# Side-chain changes in a minibinder against a response regulator receiver

The target was a response regulator receiver from Desulfovibrionaceae: MNNVQVLLVDDEEGFSSVLSKRLSKRKINVRIATGGEMALQLLSTEQFHVVVLDVKMPGMNGMQVLKVIKQRYPQVEVILLTGHADMDNALESMTAGAFDFLLKPANTEILIYRINDAAKAAKMKMSCRETELARPA

The starting design was a 63-residue minibinder: MSDEELLREMFRIVLGYRQQPKPTAAVEEAYREEVRRFAANFEPEIRRLLLAAAEIVIEGRRQ

Backbone model:
């Protein structure tokens, strides 16, 4: 299986639908979660290489979701989409382990490139962890 | 340099460090030096924030 598995977390239906269609044309399998709780539920039952995560969402915000993802699924890479660059929030996301961030509206070609880079990193981590965990703990 | 450009360059530096397969003391020091050189372009408050972030990244990898 060579397709990149992406979870797109964004509550804006128009944006999510358009982006999902564009990514799917580039051999990227996309699931959409409309909020942080749905995203964590999908992560608990399906495997993803990359999460593309809107920072500003109702309820559980993207920074909270990022921290949970990196704690529970450290092999999964997270790209943040944000409407505003805030130095403190961006540095916080970086130290929490985000792979990258992009400002909305993101250039789709740049996003696809970053998704593929993140997926490569995720696959390397997954391969390394499988070797380390090949024996029962 | 805009805040966006600053943050993108810092992400690039951090990503480069995280992609190193074995973070030996030499790799950590090279990363610190790269951050120091980048941070020297900015006011002391920003420099302090960037250097602090770099140390948090190092500590996170030692897990």
């Amino acid at each position: 299986m060579n397709n990149v598995q992406v979870l797109l977390v964004d509550d804006e239906e128009g944006f999510s639908s358009v982006l999902s269609k564009r990514l799917s044309k580039r051999k990227i399998n996309v699931r959409i979660a409309t909020g942080g709780e749905m995203a964590l539920q999908l992560l608990s039952t399906e495997q993803f290489h990359v999460v593309v995560l809107d920072v500003k969402m109702p309820g559980m915000n993207g920074m909270q979701v990022l921290k949970v993802i990196k704690q529970r699924y450290p092999q999964v890479e997270v790209i943040l989409l944000t409407g505003h660059a805030d130095m403190d929030n961006a540095l916080e996301s970086m130290t929490a382990g985000a792979f990258d961030f992009l400002l909305k509206p993101a250039n789709t070609e740049i996003l696809i490139y970053r998704i593929n880079d993140a997926a490569k990193a995720a696959k390397m981590k997954m391969s390394c962890r499988e070797t380390e965990l090949a024996r029962p703990a | 340099m805009s805040d966006e450009e600053l943050l993108r360059e810092m992400f690039r530096i951090v990503l480069g460090y995280r992609q190193q397969p074995k973070p030996t003391a030499a790799v950590e020091e090279a990363y610190r030096e790269e951050v120091r050189r980048f941070a020297a372009n900015f006011e002391p408050e920003i420099r302090r924030l960037l250097l602090a972030a770099a140390e948090i990244v190092i500590e996170g990898r030692r897990q």

The site combined a target helix bearing Met87, Asp88, Leu91, Met94 and Thr95 with a loop and strand running from Gly97 to Leu103. The binder faced this largely nonpolar surface with helices 1 and 3.

All structures and binding outcomes here were computed, not measured. Each mutant was compared with its parent, the best design up to that point.

## Leu15 to Asp

Binder Leu15, in helix 1, lay against target Phe99. Seemingly, the Asp mutant's predicted affinity was far lower than the parent's. No reliable complex emerged, plausibly because a carboxylate is costly to bury against an aromatic ring. Leucine stayed.

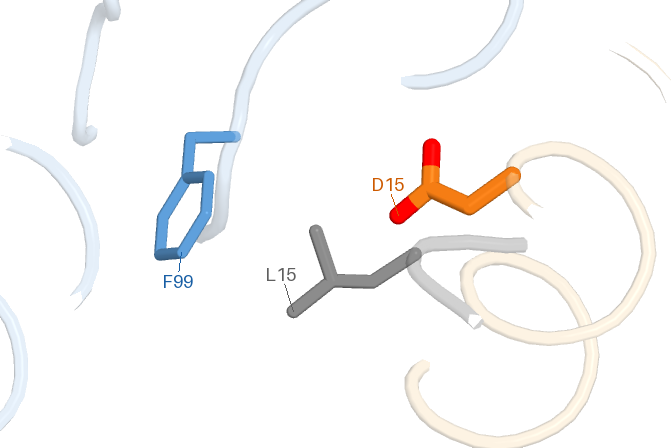
Leu15 to Asp beside target Phe99, with the old side chain gray, the new one orange and the target residue blue. These views use one predicted model apiece and draw its polar contacts as dashes; only those that persist from model to model count as bonds in the text.

## Arg8 to Asp

Binder Arg8, in helix 1, sat near another positive charge, target Arg114. In silico, the mutation lowered affinity sharply and was dropped. The binding mode became uncertain. Reversing the charge might have relieved repulsion, but perhaps created a new conflict with nearby target Asp100.

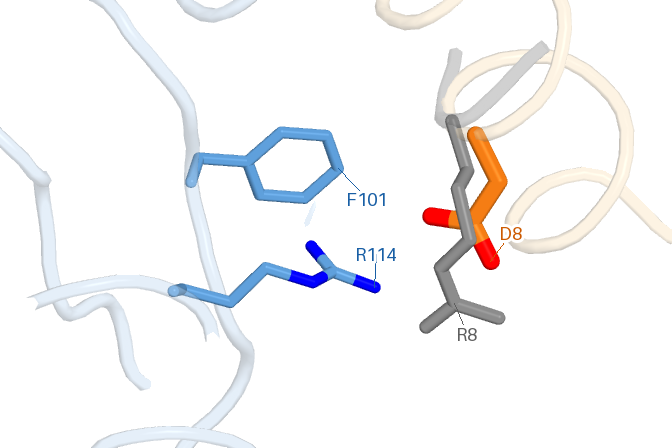
Arg8 to Asp, laid onto the parent's pose, with target Phe101 and Arg114.

## Leu6 to Ile

Binder Leu6, in helix 1, touched target Met87. The Ile mutant seemed, by prediction, to bind more strongly, and it became the parent. Ile6 still met Met87, while binder Arg18 gained a hydrogen bond to the target Thr95 backbone and binder Leu50 settled against target Leu91. The different branching may have adjusted how the helices sat.

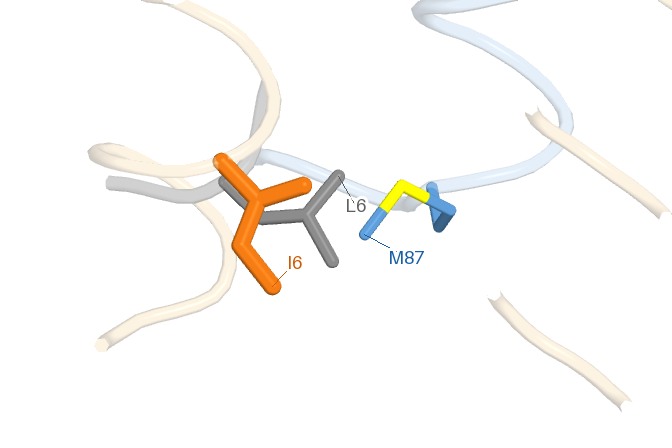
Leu6 to Ile beside target Met87.

## Phe11 to Tyr

Binder Phe11, in helix 1, nestled among target Met94, Ala98, Phe99, Asp100 and Phe101. Tyrosine was predicted to be a setback and was not kept. The mutant could not be placed reliably, suggesting that the pocket lacked room or a partner for the added hydroxyl.

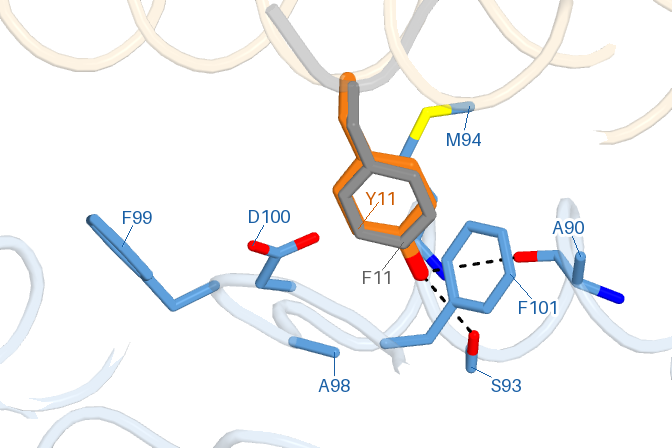
Phe11 to Tyr amid target residues including Met94, Phe99 and Phe101.

## Leu49 to Lys

Binder Leu49, in helix 3, only grazed target Met87, Asp88 and Leu91. In terms of modelled binding, lysine made the binder far superior to the parent. Lys49 formed a salt bridge with Asp88, probably turning an underused nonpolar position into a useful charge pair. It was carried forward alongside Ile6.

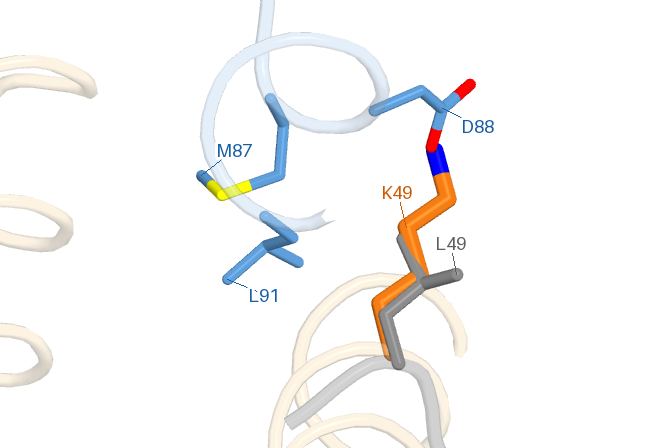
Leu49 to Lys with target Met87, Asp88 and Leu91.

## Arg8 to Gln

Binder Arg8 still lay near the like charge of target Arg114. The Gln mutant's computed affinity was about the same as the parent's. Gln8 hydrogen-bonded to Arg114 and the target Phe101 backbone, and binder Glu4 rested against target Leu103. These contacts brought no clear net benefit, so arginine remained.

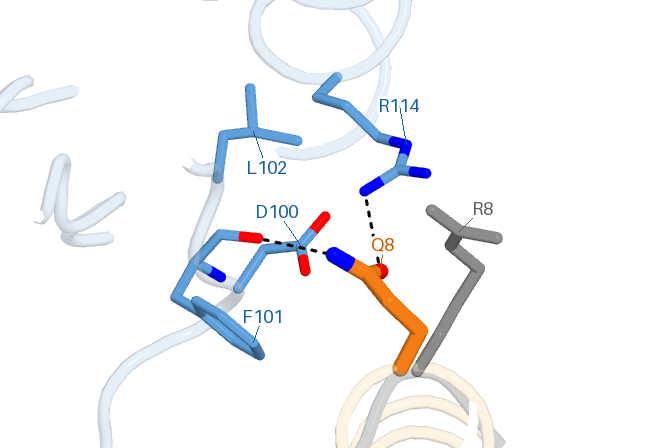
Arg8 to Gln with target Asp100, Phe101, Leu102 and Arg114.

## Ile6 to Val, Met10 to Gln and Leu50 to Tyr

In binder helix 1, Ile6 touched target Met87 and Met10 touched target Met94; in helix 3, Leu50 met target Leu91. In silico, the combination greatly lowered affinity and was discarded.

Val6 had no lasting contact, Gln10 stayed on Met94, and Tyr50 reached Met87 and Leu91. Binder Ile46 gained contact with Met87, but binder Asp3 left Met87, Leu7 left Leu91, and Arg18 lost its bond to target Thr95. A shorter, a more polar or a bulkier side chain could each have disturbed the fit.

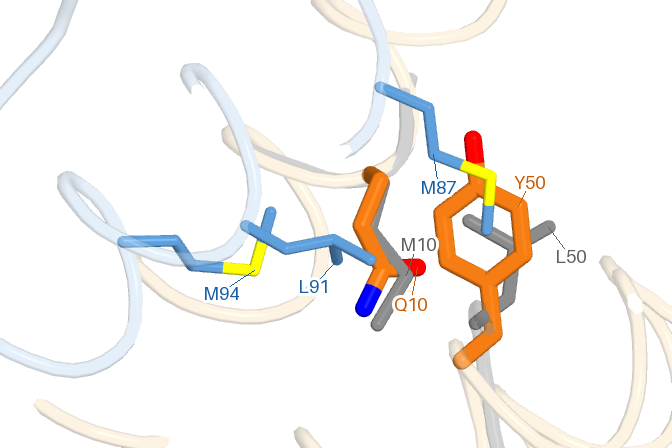
Leu50 to Tyr and Met10 to Gln with target Met87, Leu91 and Met94.

## Asp3 to Glu

Binder Asp3, early in helix 1, leaned on target Met87. The Glu mutant was predicted to bind about as strongly as the parent. Glu3 kept that contact and the same charge, so the extra length apparently added little. The parent was retained.

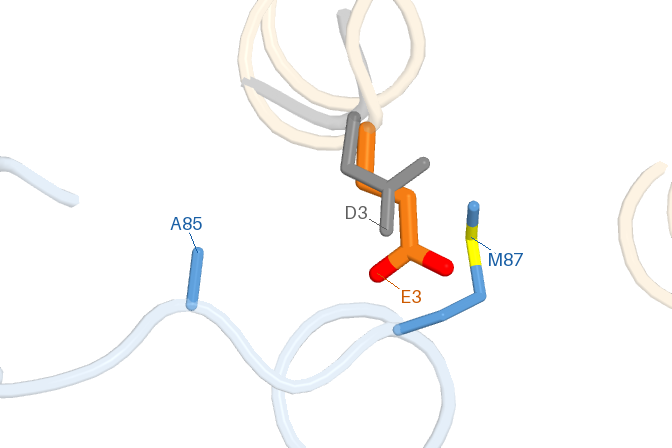
Asp3 to Glu beside target Ala85 and Met87.

## Phe11 to Val

Binder Phe11 occupied the pocket between target Met94 and the stretch from Ala98 to Phe101. Valine was likely a severe setback for predicted binding, and phenylalanine stayed. No dependable arrangement was found, presumably because a small branched side chain could not fill the ring's space.

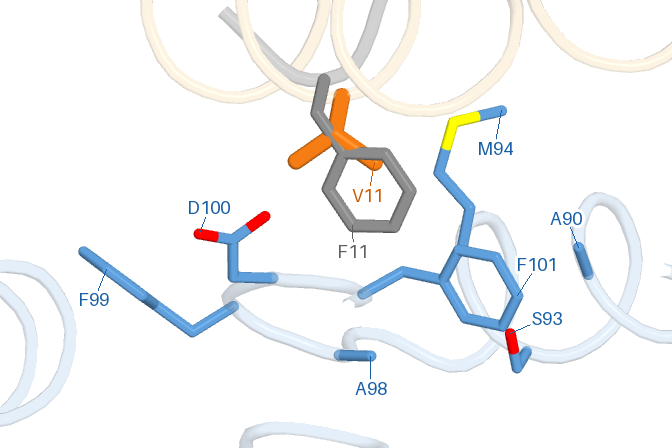
Phe11 to Val amid target residues including Met94, Ala98 and Phe101.

## Leu51 to Ser

Binder Leu51, in helix 3, had no persistent target contact. In terms of expected binding, serine left the binder on par with the parent and was not adopted. Binder Glu4 picked up target Leu103, but Ser51 also stayed off the target, which probably explained the tolerance.

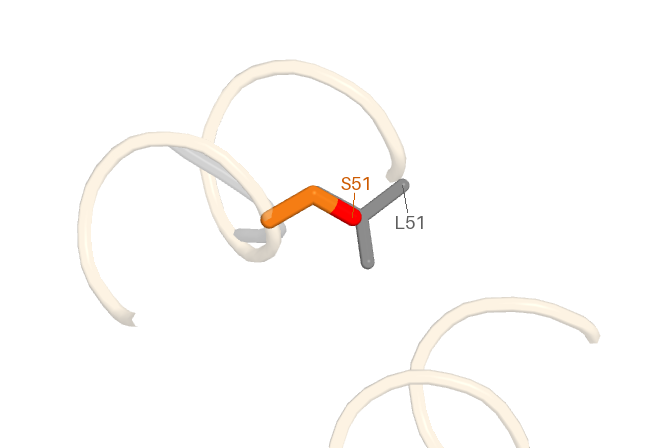
Leu51 to Ser, with no target residue near enough to draw.

## Asp3 to Gln

This mutation removed the charge from binder Asp3, next to target Met87. Seemingly, predicted affinity was unchanged, and the parent stood. Gln3 touched Met87, binder Ile6 lost it, and binder Glu4 gained target Leu103. A negative charge at position 3 thus appeared dispensable.

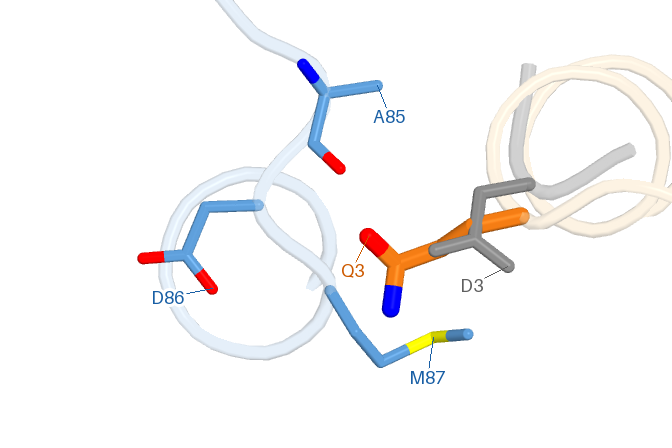
Asp3 to Gln with target Ala85, Asp86 and Met87.

## Arg18 to Lys

Binder Arg18, in helix 1, hydrogen-bonded to the backbone of target Met94 and Thr95. In silico, lysine lowered affinity steeply. Lys18 merely brushed target Met94, Gly97 and Ala98, although binder Glu4 gained target Leu103. Charge alone apparently could not replace arginine's reach and its broad array of hydrogen-bond donors. Arginine was kept.

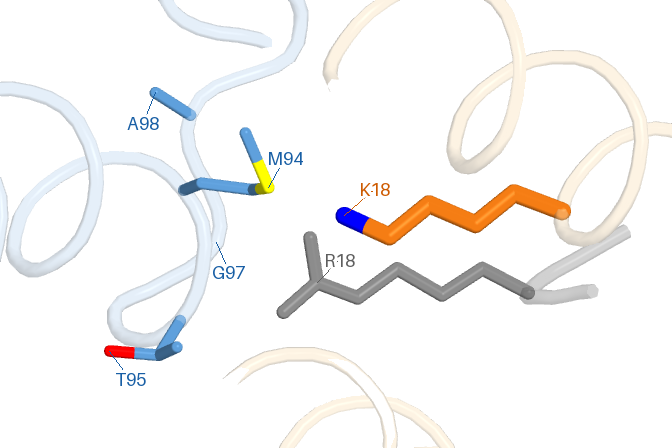
Arg18 to Lys with target Met94, Thr95, Gly97 and Ala98.

## Glu4 to Lys, Phe11 to Met and Val57 to Leu

In binder helix 1, Glu4 skimmed target Leu103 and Phe11 filled its pocket; in helix 3, Val57 touched target Thr95. The mutant seemed, by computation, to bind far less strongly and was dropped. It had no well-defined placement. Losing the ring was a plausible cause, given the other Phe11 mutants, but the three effects could not be separated.

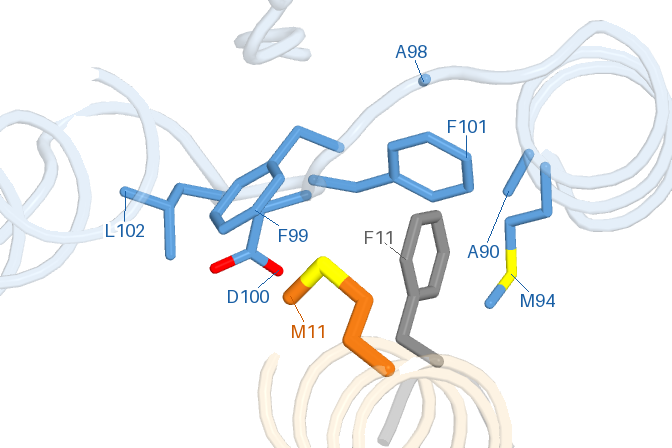
Phe11 to Met amid target residues including Met94, Phe99 and Phe101.

## Leu15 to Trp, Ala53 to Leu and Val57 to Glu

Binder Leu15 met target Phe99, while in helix 3, Ala53 lightly touched target Leu91 and Thr95, and Val57 rested on Thr95. The combination was predicted to be a major setback, leaving the parent in place. Without a trustworthy complex, crowding by the larger residues and burial of the new charge remained only possibilities.

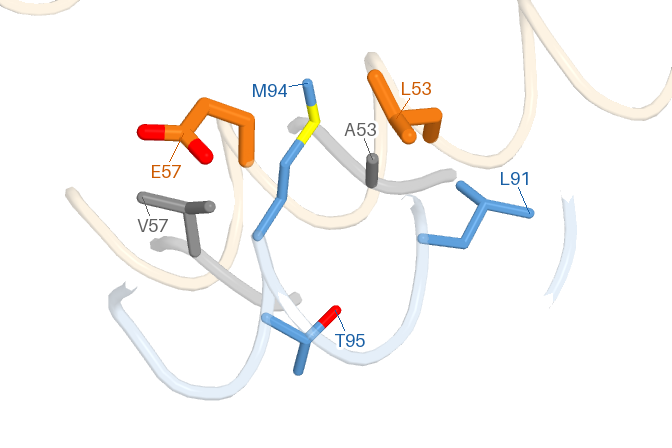
Ala53 to Leu and Val57 to Glu with target Leu91, Met94 and Thr95.

## Val14 to Thr

Binder Val14, in helix 1, lay against target Met94. In terms of predicted binding, threonine made the binder superior to the parent and was carried forward. The similarly shaped Thr14 kept that contact, and binder Glu4 gained target Leu103. The contacts did not show why a hydroxyl helped.

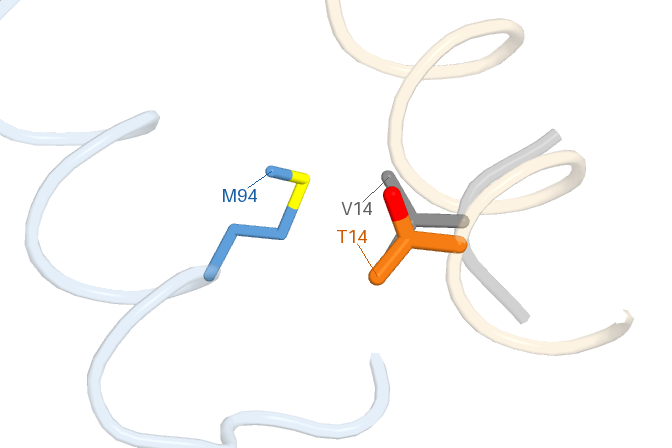
Val14 to Thr beside target Met94.

## Asp3 to Leu, Arg8 to Lys and Gln20 to Ala

Binder Asp3 touched target Met87. In this parent, binder Arg8 formed a salt bridge with target Asp100 and a hydrogen bond to the Phe101 backbone, still close to Arg114. Gln20, in a binder loop, had no stable contact. The mutant's computed affinity was higher, and all three mutations were kept.

Leu3 covered target Ala85 and Met87, while binder Ile6 left Met87. Lys8 preserved both polar interactions, lay against Phe101 and no longer crowded Arg114. Ala20 remained off the target. Better nonpolar packing and less repulsion may both have contributed, but no mutation was tested alone.

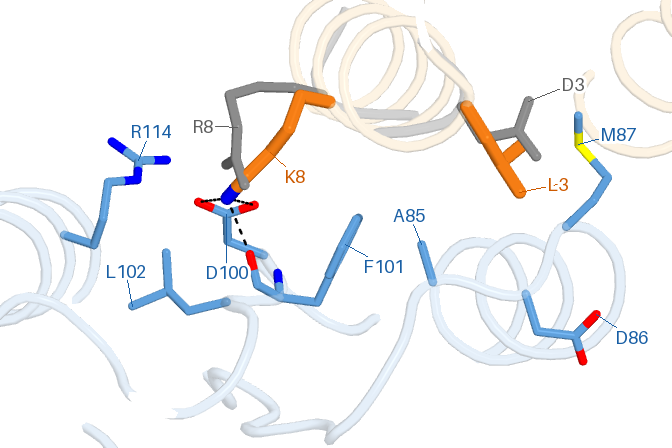
Arg8 to Lys and Asp3 to Leu with target residues including Ala85, Met87, Asp100, Phe101 and Arg114.

## The resulting design

The best design carried Leu3, Ile6, Lys8, Thr14, Ala20 and Lys49, and was predicted to bind far better than the start, with a confidently modelled interface.

Its sequence was: MSLEEILKEMFRITLGYRQAPKPTAAVEEAYREEVRRFAANFEPEIRRKLLAAAEIVIEGRRQ

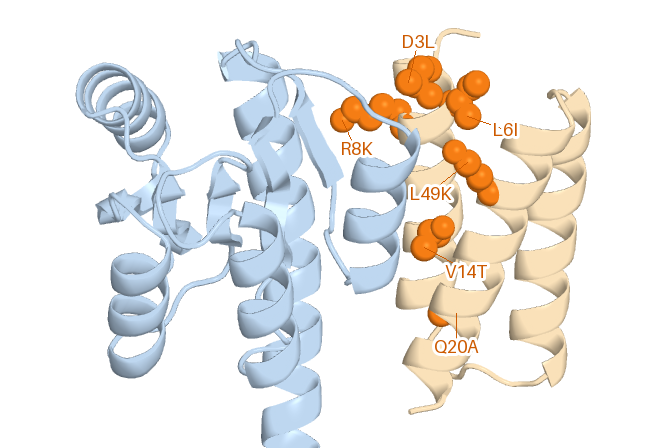
The whole final complex, with the target pale blue, the binder pale orange and side chains that differ from the start as orange spheres.

## What this target wants from a binder

The predictions favored a nonpolar core on binder helix 1: Phe11 between target Met94 and Phe101, flanked by Leu7, Met10 and Leu15. Leu3 extended this surface to target Ala85 and Met87, while isoleucine was preferred to leucine at position 6 and threonine to valine at 14. On binder helix 3, Ile46, Leu50, Ala53, Ile56 and Val57 covered target Met87, Leu91 and Thr95.

Around that core, they favored well-placed positive side chains: Arg18 for the backbone of target Met94 and Thr95, and Lys49 for target Asp88. Binder position 8 accepted a long hydrogen-bond donor, whether arginine, glutamine or lysine, near target Asp100 and Phe101. Positions 3 and 51 were tolerant.

The predictions argued against aspartate at binder positions 8 and 15, lysine at 18, and every replacement tried for Phe11. Larger side chains at 50, 53 and 57 appeared only in losing combinations, so the case against them was less certain.